The starting design was an antibody Fv, a pair of heavy and light variable domains, seated against a helical stretch and nearby loops of a DUF1508 domain-containing protein from Methylobacterium. All structures and outcomes described here were predicted by a structural model, and none was verified by experiment.

Target sequence: MSDNETYPYTLEIIPPKAEGGSYQWAIRKHGKMAQRSDRNHHSEAKARENGMAQIEKLLAGVGDR

Starting design: VH: QLQLQESGPGLVKPSETLTLTCTVSGGSVSASFTLWVWIRQPPGKGLEWIGHILFSSITQYNPSLKSRVTVSVDTSKNQFSLKLNSVAATDTALYYCARVRLFGGNRGIDIWGQGTLVTVSS VL: QSALTQPASVSGSPGQSITISCTGTSSDFGGYNFVSWYQQHPGKAPELMIYKVSTRPSGVSDRFSGSKSGNTASLTISGLQAEDEADYYCSSLASKLRLVFGGGTKLTVL

Structure prediction before any mutation:
Amino acid sequence: MSDNETYPYTLEIIPPKAEGGSYQWAIRKHGKMAQRSDRNHHSEAKARENGMAQIEKLLAGVGDR
Amino acid sequence: QLQLQESGPGLVKPSETLTLTCTVSGGSVSASFTLWVWIRQPPGKGLEWIGHILFSSITQYNPSLKSRVTVSVDTSKNQFSLKLNSVAATDTALYYCARVRLFGGNRGIDIWGQGTLVTVSS
Amino acid sequence: QSALTQPASVSGSPGQSITISCTGTSSDFGGYNFVSWYQQHPGKAPELMIYKVSTRPSGVSDRFSGSKSGNTASLTISGLQAEDEADYYCSSLASKLRLVFGGGTKLTVL
């Protein structure tokens, strides 16, 4: 995915600090923090899937806070 | 690959509800970052966006039609549909279903159905 | 919600270049570079010619090019041919995924 595909949003995956920990995501709008995941994810792939689904909603204007 | 085919009545009486269905083949109506779109074109006139659905539940509609329009998805049939209530002669048009991909760089309509003519006649 | 503004018609001779304009508001275009152009021959569905302002889909001739400055997008057709005679529409996928079309431009090749 490129920044053009999700513009104005970007997704950051936040890895766990310790082995076996959980992944989280953060979404920025125009580079500014906009949202963080509300749950933990067991893998980078799951975190990315969940975060990209949230970007779809944001692009459509859902969750405008 | 992916193909879209409109189906529905060609003739509808004034004040009734127009229902059209678009069958998606060669792909999934549940695909992420994909808009399933309805567009119409009155005879001799330009293209008009009616509405679309994203993520099988998130809808956006043309404000001029919003009070009368519903777009929905049936994942078991791999279809999406248009309902337009209380039709009038001005709703006579060629109706297209279409696809927009948000992901992969397009954001233009890359797949169009062939179109189906709907006439509203008393 | 208003349509994007296009000239009603343009004309040119074979071999010439022509340009079709498409003007919207800042809410239609602004910082959103999602302008597309469609060609429609009589009795046929529209066909995507340009997306993301200036990108050609595979199979579209390099005689077709697009650009944008401020709130005006342009489609340029070089080496004009008789088969280019058609209706042309611009569109924008604006904020909150609002899809807006221009009114269309009839291109006549003399």
């Amino acid at each position: 995915m490129s920044d053009n595909e999700t513009y104005p949003y970007t997704l950051e995956i936040i890895p766990p600090k310790a082995e076996g920990g959980s992944y989280q995501w953060a979404i920025r709008k125009h580079g500014k923090m906009a949202q963080r995941s509300d749950r933990n994810h067991h893998s980078e792939a799951k975190a990315r899937e969940n975060g990209m689904a949230q970007i779809e909603k944001l692009l459509a204007g859902v969750g405008d806070r | 690959q992916l193909q879209l085919q409109e189906s529905g009545p060609g003739l509808v009486k004034p004040s009734e509800t127009l229902t059209l269905t678009c069958t998606v083949s060669g792909g999934s109506v549940s695909a992420s970052f994909t808009l399933w779109v309805w567009i119409r074109q009155p005879p001799g006139k330009g293209l008009e966006w009616i509405g679309h659905i994203l993520f099988s539940s998130i809808t956006q509609y043309n404000p001029s039609l919003k009070s009368r329009v519903t777009v929905s998805v049936d994942t078991s049939k791999n279809q999406f549909s248009l309902k337009l209530n209380s039709v009038a002669a001005t709703d006579t048009a060629l109706y297209y279903c279409a696809r927009v991909r948000l992901f992969g760089g397009n954001r233009g309509i890359d797949i169009w159905g062939q179109g189906t003519l709907v006439t509203v006649s008393s | 919600q208003s349509a994007l503004t296009q000239p009603a018609s343009v004309s040119g001779s074979p071999g010439q270049s022509i340009t079709i304009s498409c003007t919207g508001t800042s809410s239609d275009f602004g910082g959103y570079n999602f302008v597309s152009w469609y060609q429609q021959h009589p009795g046929k569905a529209p066909e995507l010619m340009i997306y993301k302002v200036s990108t050609r889909p595979s199979g579209v001739s390099d005689r077709f090019s697009g650009s944008k400055s401020g709130n005006t997008a342009s489609l340029t057709i070089s080496g004009l041919q008789a088969e280019d005679e058609a209706d042309y529409y611009c569109s924008s996928l604006a904020s909150k995924l609002r899809l807006v079309f221009g009114g269309g431009t009839k291109l006549t090749v003399l």

Positions are numbered sequentially along each chain, not by an antibody numbering scheme. At the centre of the interface, heavy F33 in CDR-H1 lay across target M52, I55, E56 and L59, and its backbone hydrogen-bonded to E56. CDR-H2 followed the same helix, with heavy L54 against target E56, heavy F55 and I58 against target K57, and heavy Q60 hydrogen-bonded to the backbone of target A60. From CDR-L3, light L97 covered target L59 and A60, while light K96 met target G61 just past the helix. Heavy F103 in CDR-H3 rested on E5 in the target's N-terminal loop. Each round was made from, and compared with, the best design so far, called the template.

Round 1 swapped F to K at heavy position 103. After this swap, the binder was predicted to bind more loosely. The ring had rested on target E5, and a lysine might have been expected to pair with that glutamate, but the variant could not be placed on the target with confidence. A nearby opposite charge apparently did not make up for losing a hydrophobic side chain. The starting design remained the template.

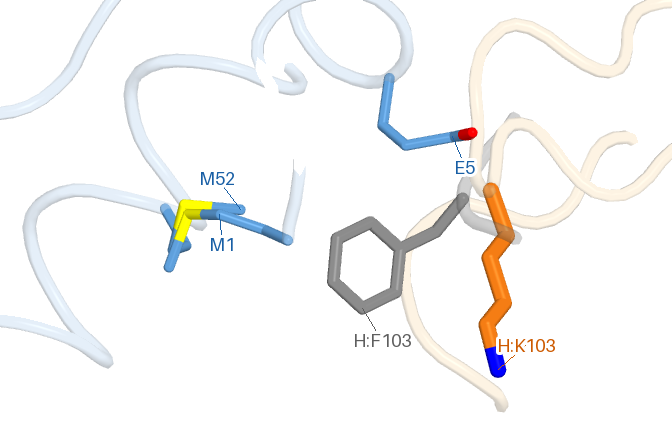
F to K at heavy position 103, overlaid on the earlier design's pose, with the old side chain gray, the new one orange and target M1, E5 and M52 blue. Here and below, any dashes link polar atoms that lie close in one sampled model; the text goes by what most predictions agree on, which may be fewer bonds.

Round 2 changed Q to L at heavy position 60, and the predicted effect was lower affinity. The glutamine amide had hydrogen-bonded to the backbone of target A60, something a leucine side chain cannot do. Losing that bond with nothing in return may have been the cost, though the variant's structure was too uncertain to show it. The swap was dropped.

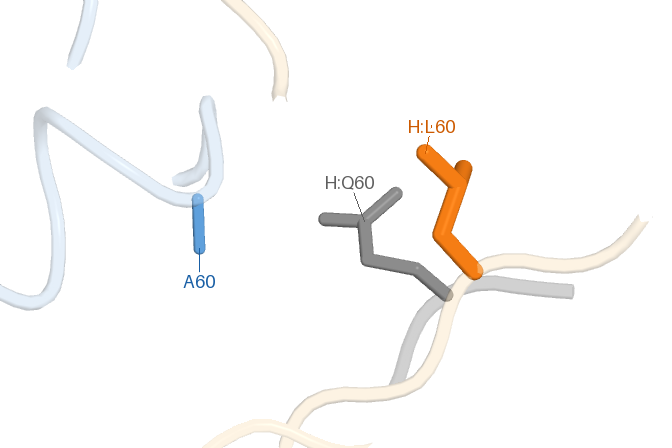
Q to L at heavy position 60, beside target A60.

Round 3 combined I to F at heavy position 58 with G to A at light position 31. With these swaps, the modelled hold on the target loosened. Heavy I58 had leaned on target K57, and light G31 in CDR-L1 had only grazed target Y7. Both replacements added bulk, so crowding was possible, but no reliable structure emerged and neither swap could be blamed alone. The template stayed as it was.

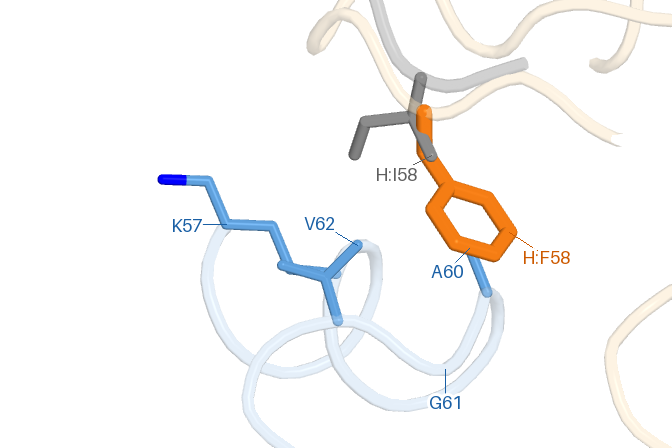
I to F at heavy position 58, overlaid on the earlier design's pose, with target K57, A60, G61 and V62.

Round 4 swapped Q to N at heavy position 60, after which binding was expected to be weaker. Asparagine kept the amide but was one carbon shorter, so it may have failed to reach the backbone of target A60. The model gave no dependable placement against which to check that idea. Glutamine stayed in the template.

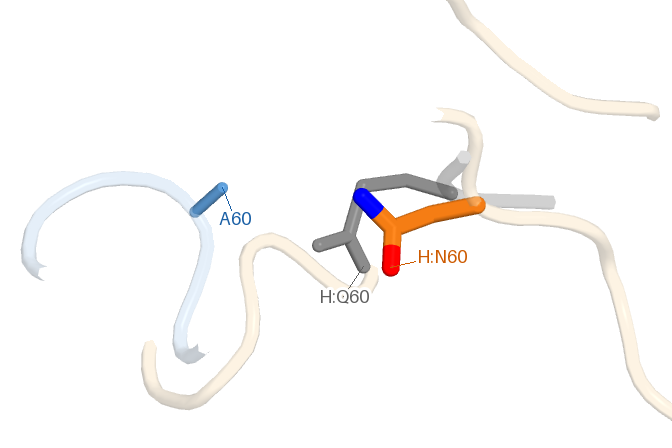
Q to N at heavy position 60, beside target A60.

Round 5 changed F to L at heavy position 103. This swap raised the predicted affinity. Leucine lay against target E5 just as phenylalanine had, so the contacts alone did not explain the gain. Taken with the lysine result, it suggested that the site suited a compact nonpolar side chain, perhaps because even a glutamate offers a short hydrocarbon stem to rest on. The variant with heavy L103 became the template.

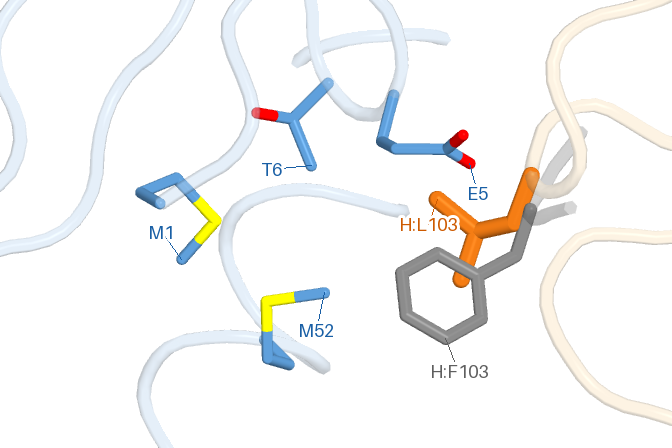
F to L at heavy position 103, among target M1, E5, T6 and M52.

Round 6 swapped K to I at light position 96. With isoleucine there, the computed grip on the target loosened sharply. Lysine had lain against target G61, and the variant had no trustworthy bound arrangement. Since glycine has no side chain, its neighbours meet the backbone directly, and a slender, flexible lysine plausibly fitted that surface better than a residue branched at its base. Light K96 was kept.

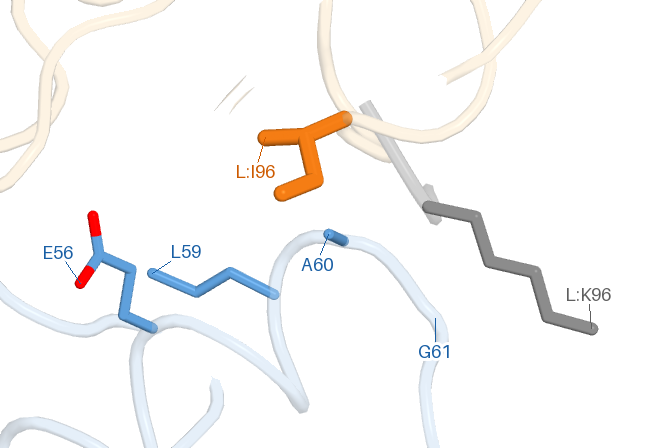
K to I at light position 96, overlaid on the earlier design's pose, with target E56, L59, A60 and G61.

Round 7 changed L to K at heavy position 54. After this swap, the binder was expected to bind far more loosely. Leucine had sat against target E56, and the model could not settle how the lysine variant docked. Although target E56 offered an opposite charge, its neighbour K57 carried a like one, so repulsion or the cost of burying a charge may have outweighed any attraction. The template retained leucine.

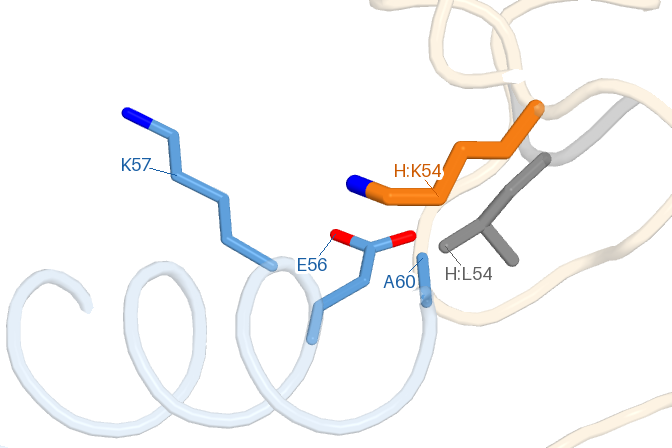
L to K at heavy position 54, near target E56, K57 and A60.

Round 8 paired G to D at light position 31 with L to F at light position 97. Together they lowered the predicted affinity by a wide margin. Light G31 had brushed target Y7, while light L97 had fitted against target L59 and A60. A new charge near the tyrosine or a larger ring at the end of the helix could each have done harm, and the uncertain structure could not separate the two. Neither was carried forward.

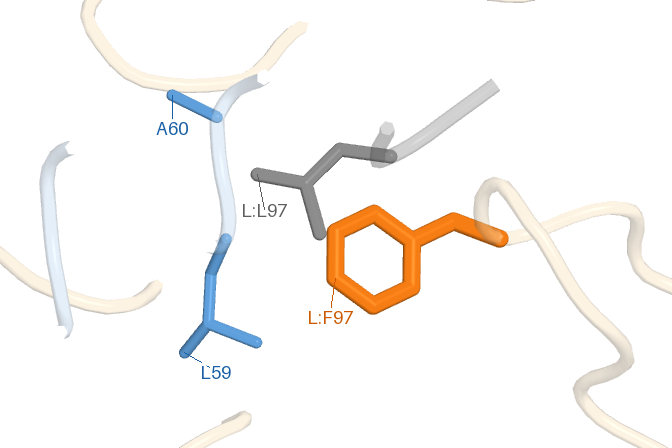
L to F at light position 97, beside target L59 and A60.

Round 9 swapped F to G at heavy position 55. With this change, the modelled hold tightened. Although the ring had touched target K57 in the starting design, it had no consistent contact in the current template, and glycine made none either. The contacts therefore offered no explanation, but removing an idle ring or freeing the backbone may have helped CDR-H2 settle. Heavy G55 joined heavy L103 in the template.

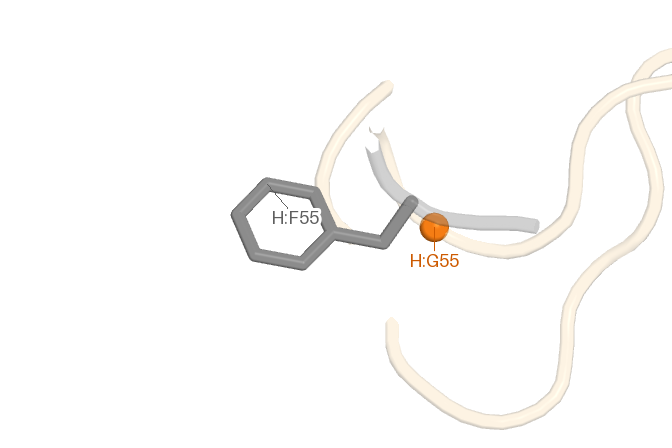
F to G at heavy position 55, with no target residue near enough to be drawn.

Round 10 combined Q to I at heavy position 60 with R to M at heavy position 107. After both swaps, binding was predicted to be looser. Heavy I60 rested against target A60 in place of the earlier hydrogen bond. In CDR-H3, heavy R107 had hydrogen-bonded to the backbone of target Y7, whereas methionine found no lasting partner, and light F34 also lost its contact with that tyrosine. A weaker attachment to the N-terminal loop was a plausible cause, though the swaps were not tested separately. The pair was set aside.

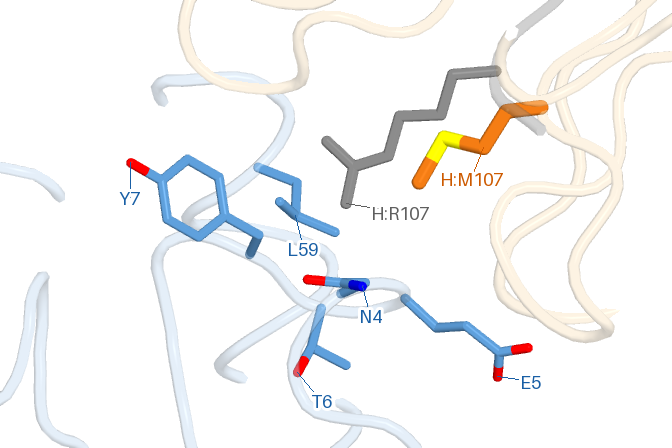
R to M at heavy position 107, with target N4, E5, T6, Y7 and L59.

Round 11 changed S to E at light position 95, which raised the computed affinity. The serine, in CDR-L3, had made no regular contact with the target. The longer, negatively charged glutamate formed a salt bridge with target K29, on a strand. As this was the only swap, the new charge pair was the likely source of the gain. Light E95 entered the template.

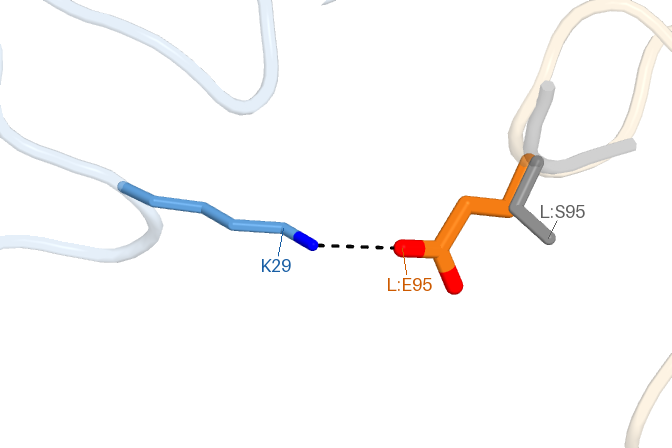
S to E at light position 95, with target K29.

Round 12 swapped F to Y at light position 34. With tyrosine there, the predicted hold was about the same. Both rings lay against target Y7 from CDR-L1, which suggested that the aromatic surface did the work and the added hydroxyl mattered little. The template kept phenylalanine.

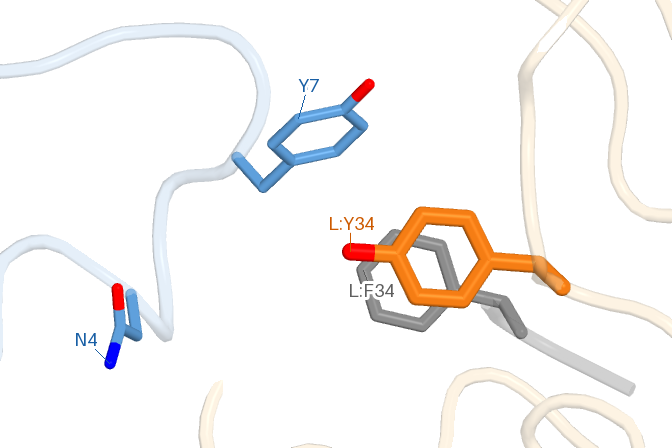
F to Y at light position 34, near target N4 and Y7.

Round 13 paired Q to I at heavy position 60 with G to D at heavy position 105. After these swaps, the binder was predicted to bind more tightly. Isoleucine gave up the hydrogen bond to target A60 and only skimmed that residue, while heavy position 105 in CDR-H3 had no stable target contact before or after.

The new contacts appeared elsewhere. Heavy F33 reached target T6, heavy L102 met target L59, and heavy G104 formed a backbone-to-backbone hydrogen bond with target E5. In exchange, hydrogen bonds were lost from heavy R107 to the backbone of target E5 and from the backbone of light G31 to target Y7. Replacing a flexible glycine may have reshaped CDR-H3, but neither swap could take sole credit. Both were carried into the template.

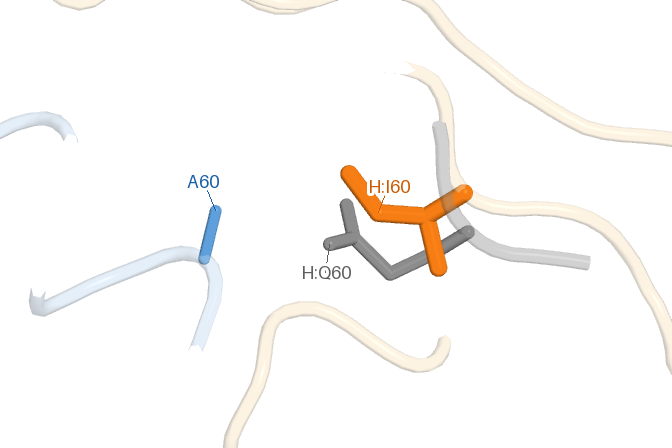
Q to I at heavy position 60, beside target A60.

Round 14 changed F to Y at heavy position 33, and this left the expected affinity essentially unchanged. Tyrosine preserved the contacts with target T6, M52, I55, E56 and L59 and added hydrogen bonds to the backbone of target M52 and E56. Meanwhile, heavy L102 lost touch with target L59. That loss, or the cost of stripping water from the hydroxyl, may have cancelled the benefit of the new bonds. Heavy F33 stayed.

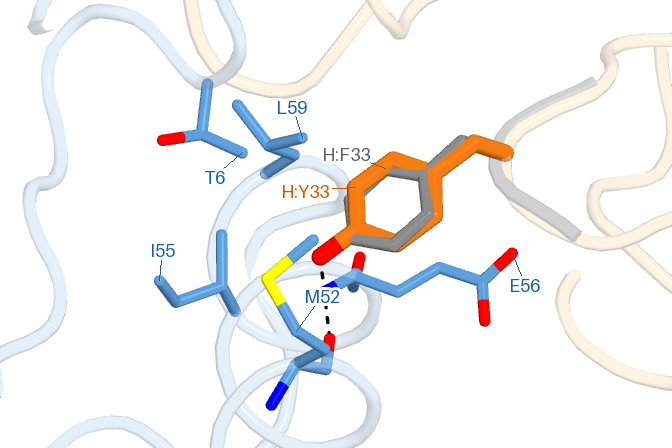
F to Y at heavy position 33, among target T6, M52, I55, E56 and L59.

Round 15 combined K to Y at light position 96 with L to F at light position 97. With the two rings in place, the modelled hold became far weaker. Light Y96 still met target G61, light F97 still covered target L59 and A60, and heavy I58 even gained a contact with target A60, so the contacts did not account for the drop. The rings may have fitted awkwardly at the end of the helix. The template was unchanged.

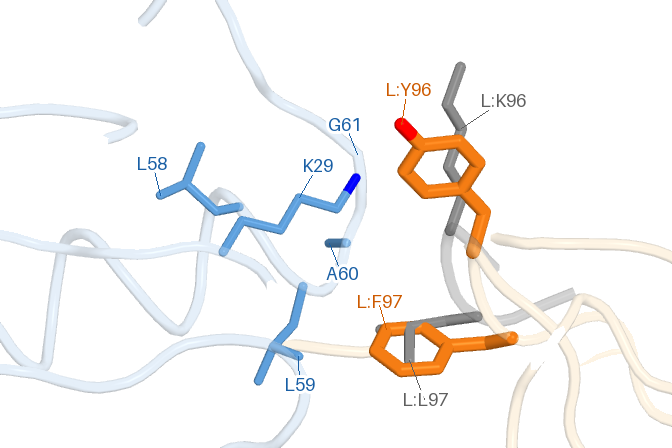
K to Y at light position 96 and L to F at light position 97, with target K29, L58, L59, A60 and G61.

Round 16 paired G to H at heavy position 55 with R to H at heavy position 107. These swaps greatly lowered the predicted affinity. Heavy position 55 made only glancing contact with target E56 either way. Heavy H107 lost the arginine's hydrogen bond to the backbone of target Y7 and merely brushed target N4 and E5. Heavy L102 also left target L59, and heavy G104 lost its bond to target E5. This pointed to a disturbed CDR-H3, although a cost at heavy position 55 could not be excluded. Neither swap was kept.

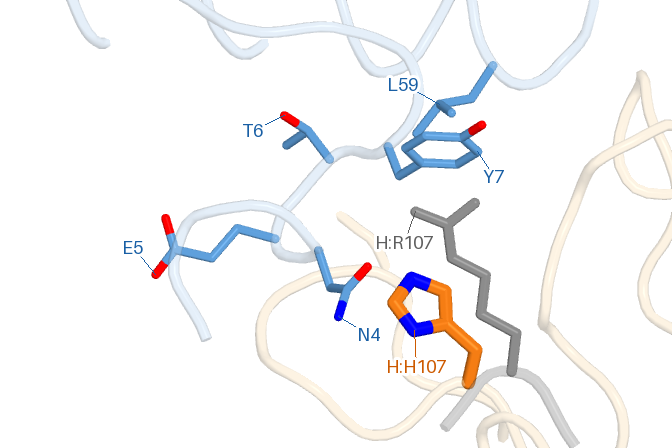
R to H at heavy position 107, with target N4, E5, T6, Y7 and L59.

The best design overall was the template from round 13, which had a confidently modelled interface and was predicted to bind far better than the start. Its heavy chain carried F to G at position 55, Q to I at position 60, F to L at position 103 and G to D at position 105, and its light chain carried S to E at position 95.

Final design: VH: QLQLQESGPGLVKPSETLTLTCTVSGGSVSASFTLWVWIRQPPGKGLEWIGHILGSSITIYNPSLKSRVTVSVDTSKNQFSLKLNSVAATDTALYYCARVRLLGDNRGIDIWGQGTLVTVSS VL: QSALTQPASVSGSPGQSITISCTGTSSDFGGYNFVSWYQQHPGKAPELMIYKVSTRPSGVSDRFSGSKSGNTASLTISGLQAEDEADYYCSSLAEKLRLVFGGGTKLTVL

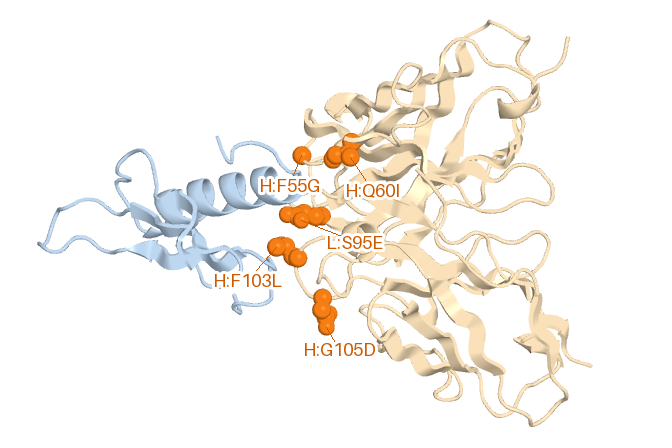
The whole final complex, with the target pale blue, the binder pale orange and the side chains that differ from the start as orange spheres.

Against this target, the predictions favored a largely nonpolar cover for the helix. Its centre was an aromatic ring, F or Y, at heavy position 33, flanked by aliphatic side chains at heavy positions 54, 58 and 102 and light position 97, with a flexible lysine at light position 96 against target G61. At the N-terminal loop, they favored light Y32 against target Y7 and P8, either F or Y at light position 34, and hydrogen bonds to the target backbone from heavy G104 and R107. They also favored glutamate at light position 95 to pair with target K29, leucine at heavy position 103 and glycine at heavy position 55. Heavy I60 and D105 were supported only as a pair.

The predictions argued against lysine at heavy positions 54 and 103 despite the nearby target glutamates, against isoleucine at light position 96, and against leucine or asparagine at heavy position 60. Less firmly, because the evidence came from paired swaps, they favored keeping arginine at heavy position 107 and glycine at light position 31, and avoiding aromatic rings at heavy position 58 and light positions 96 and 97.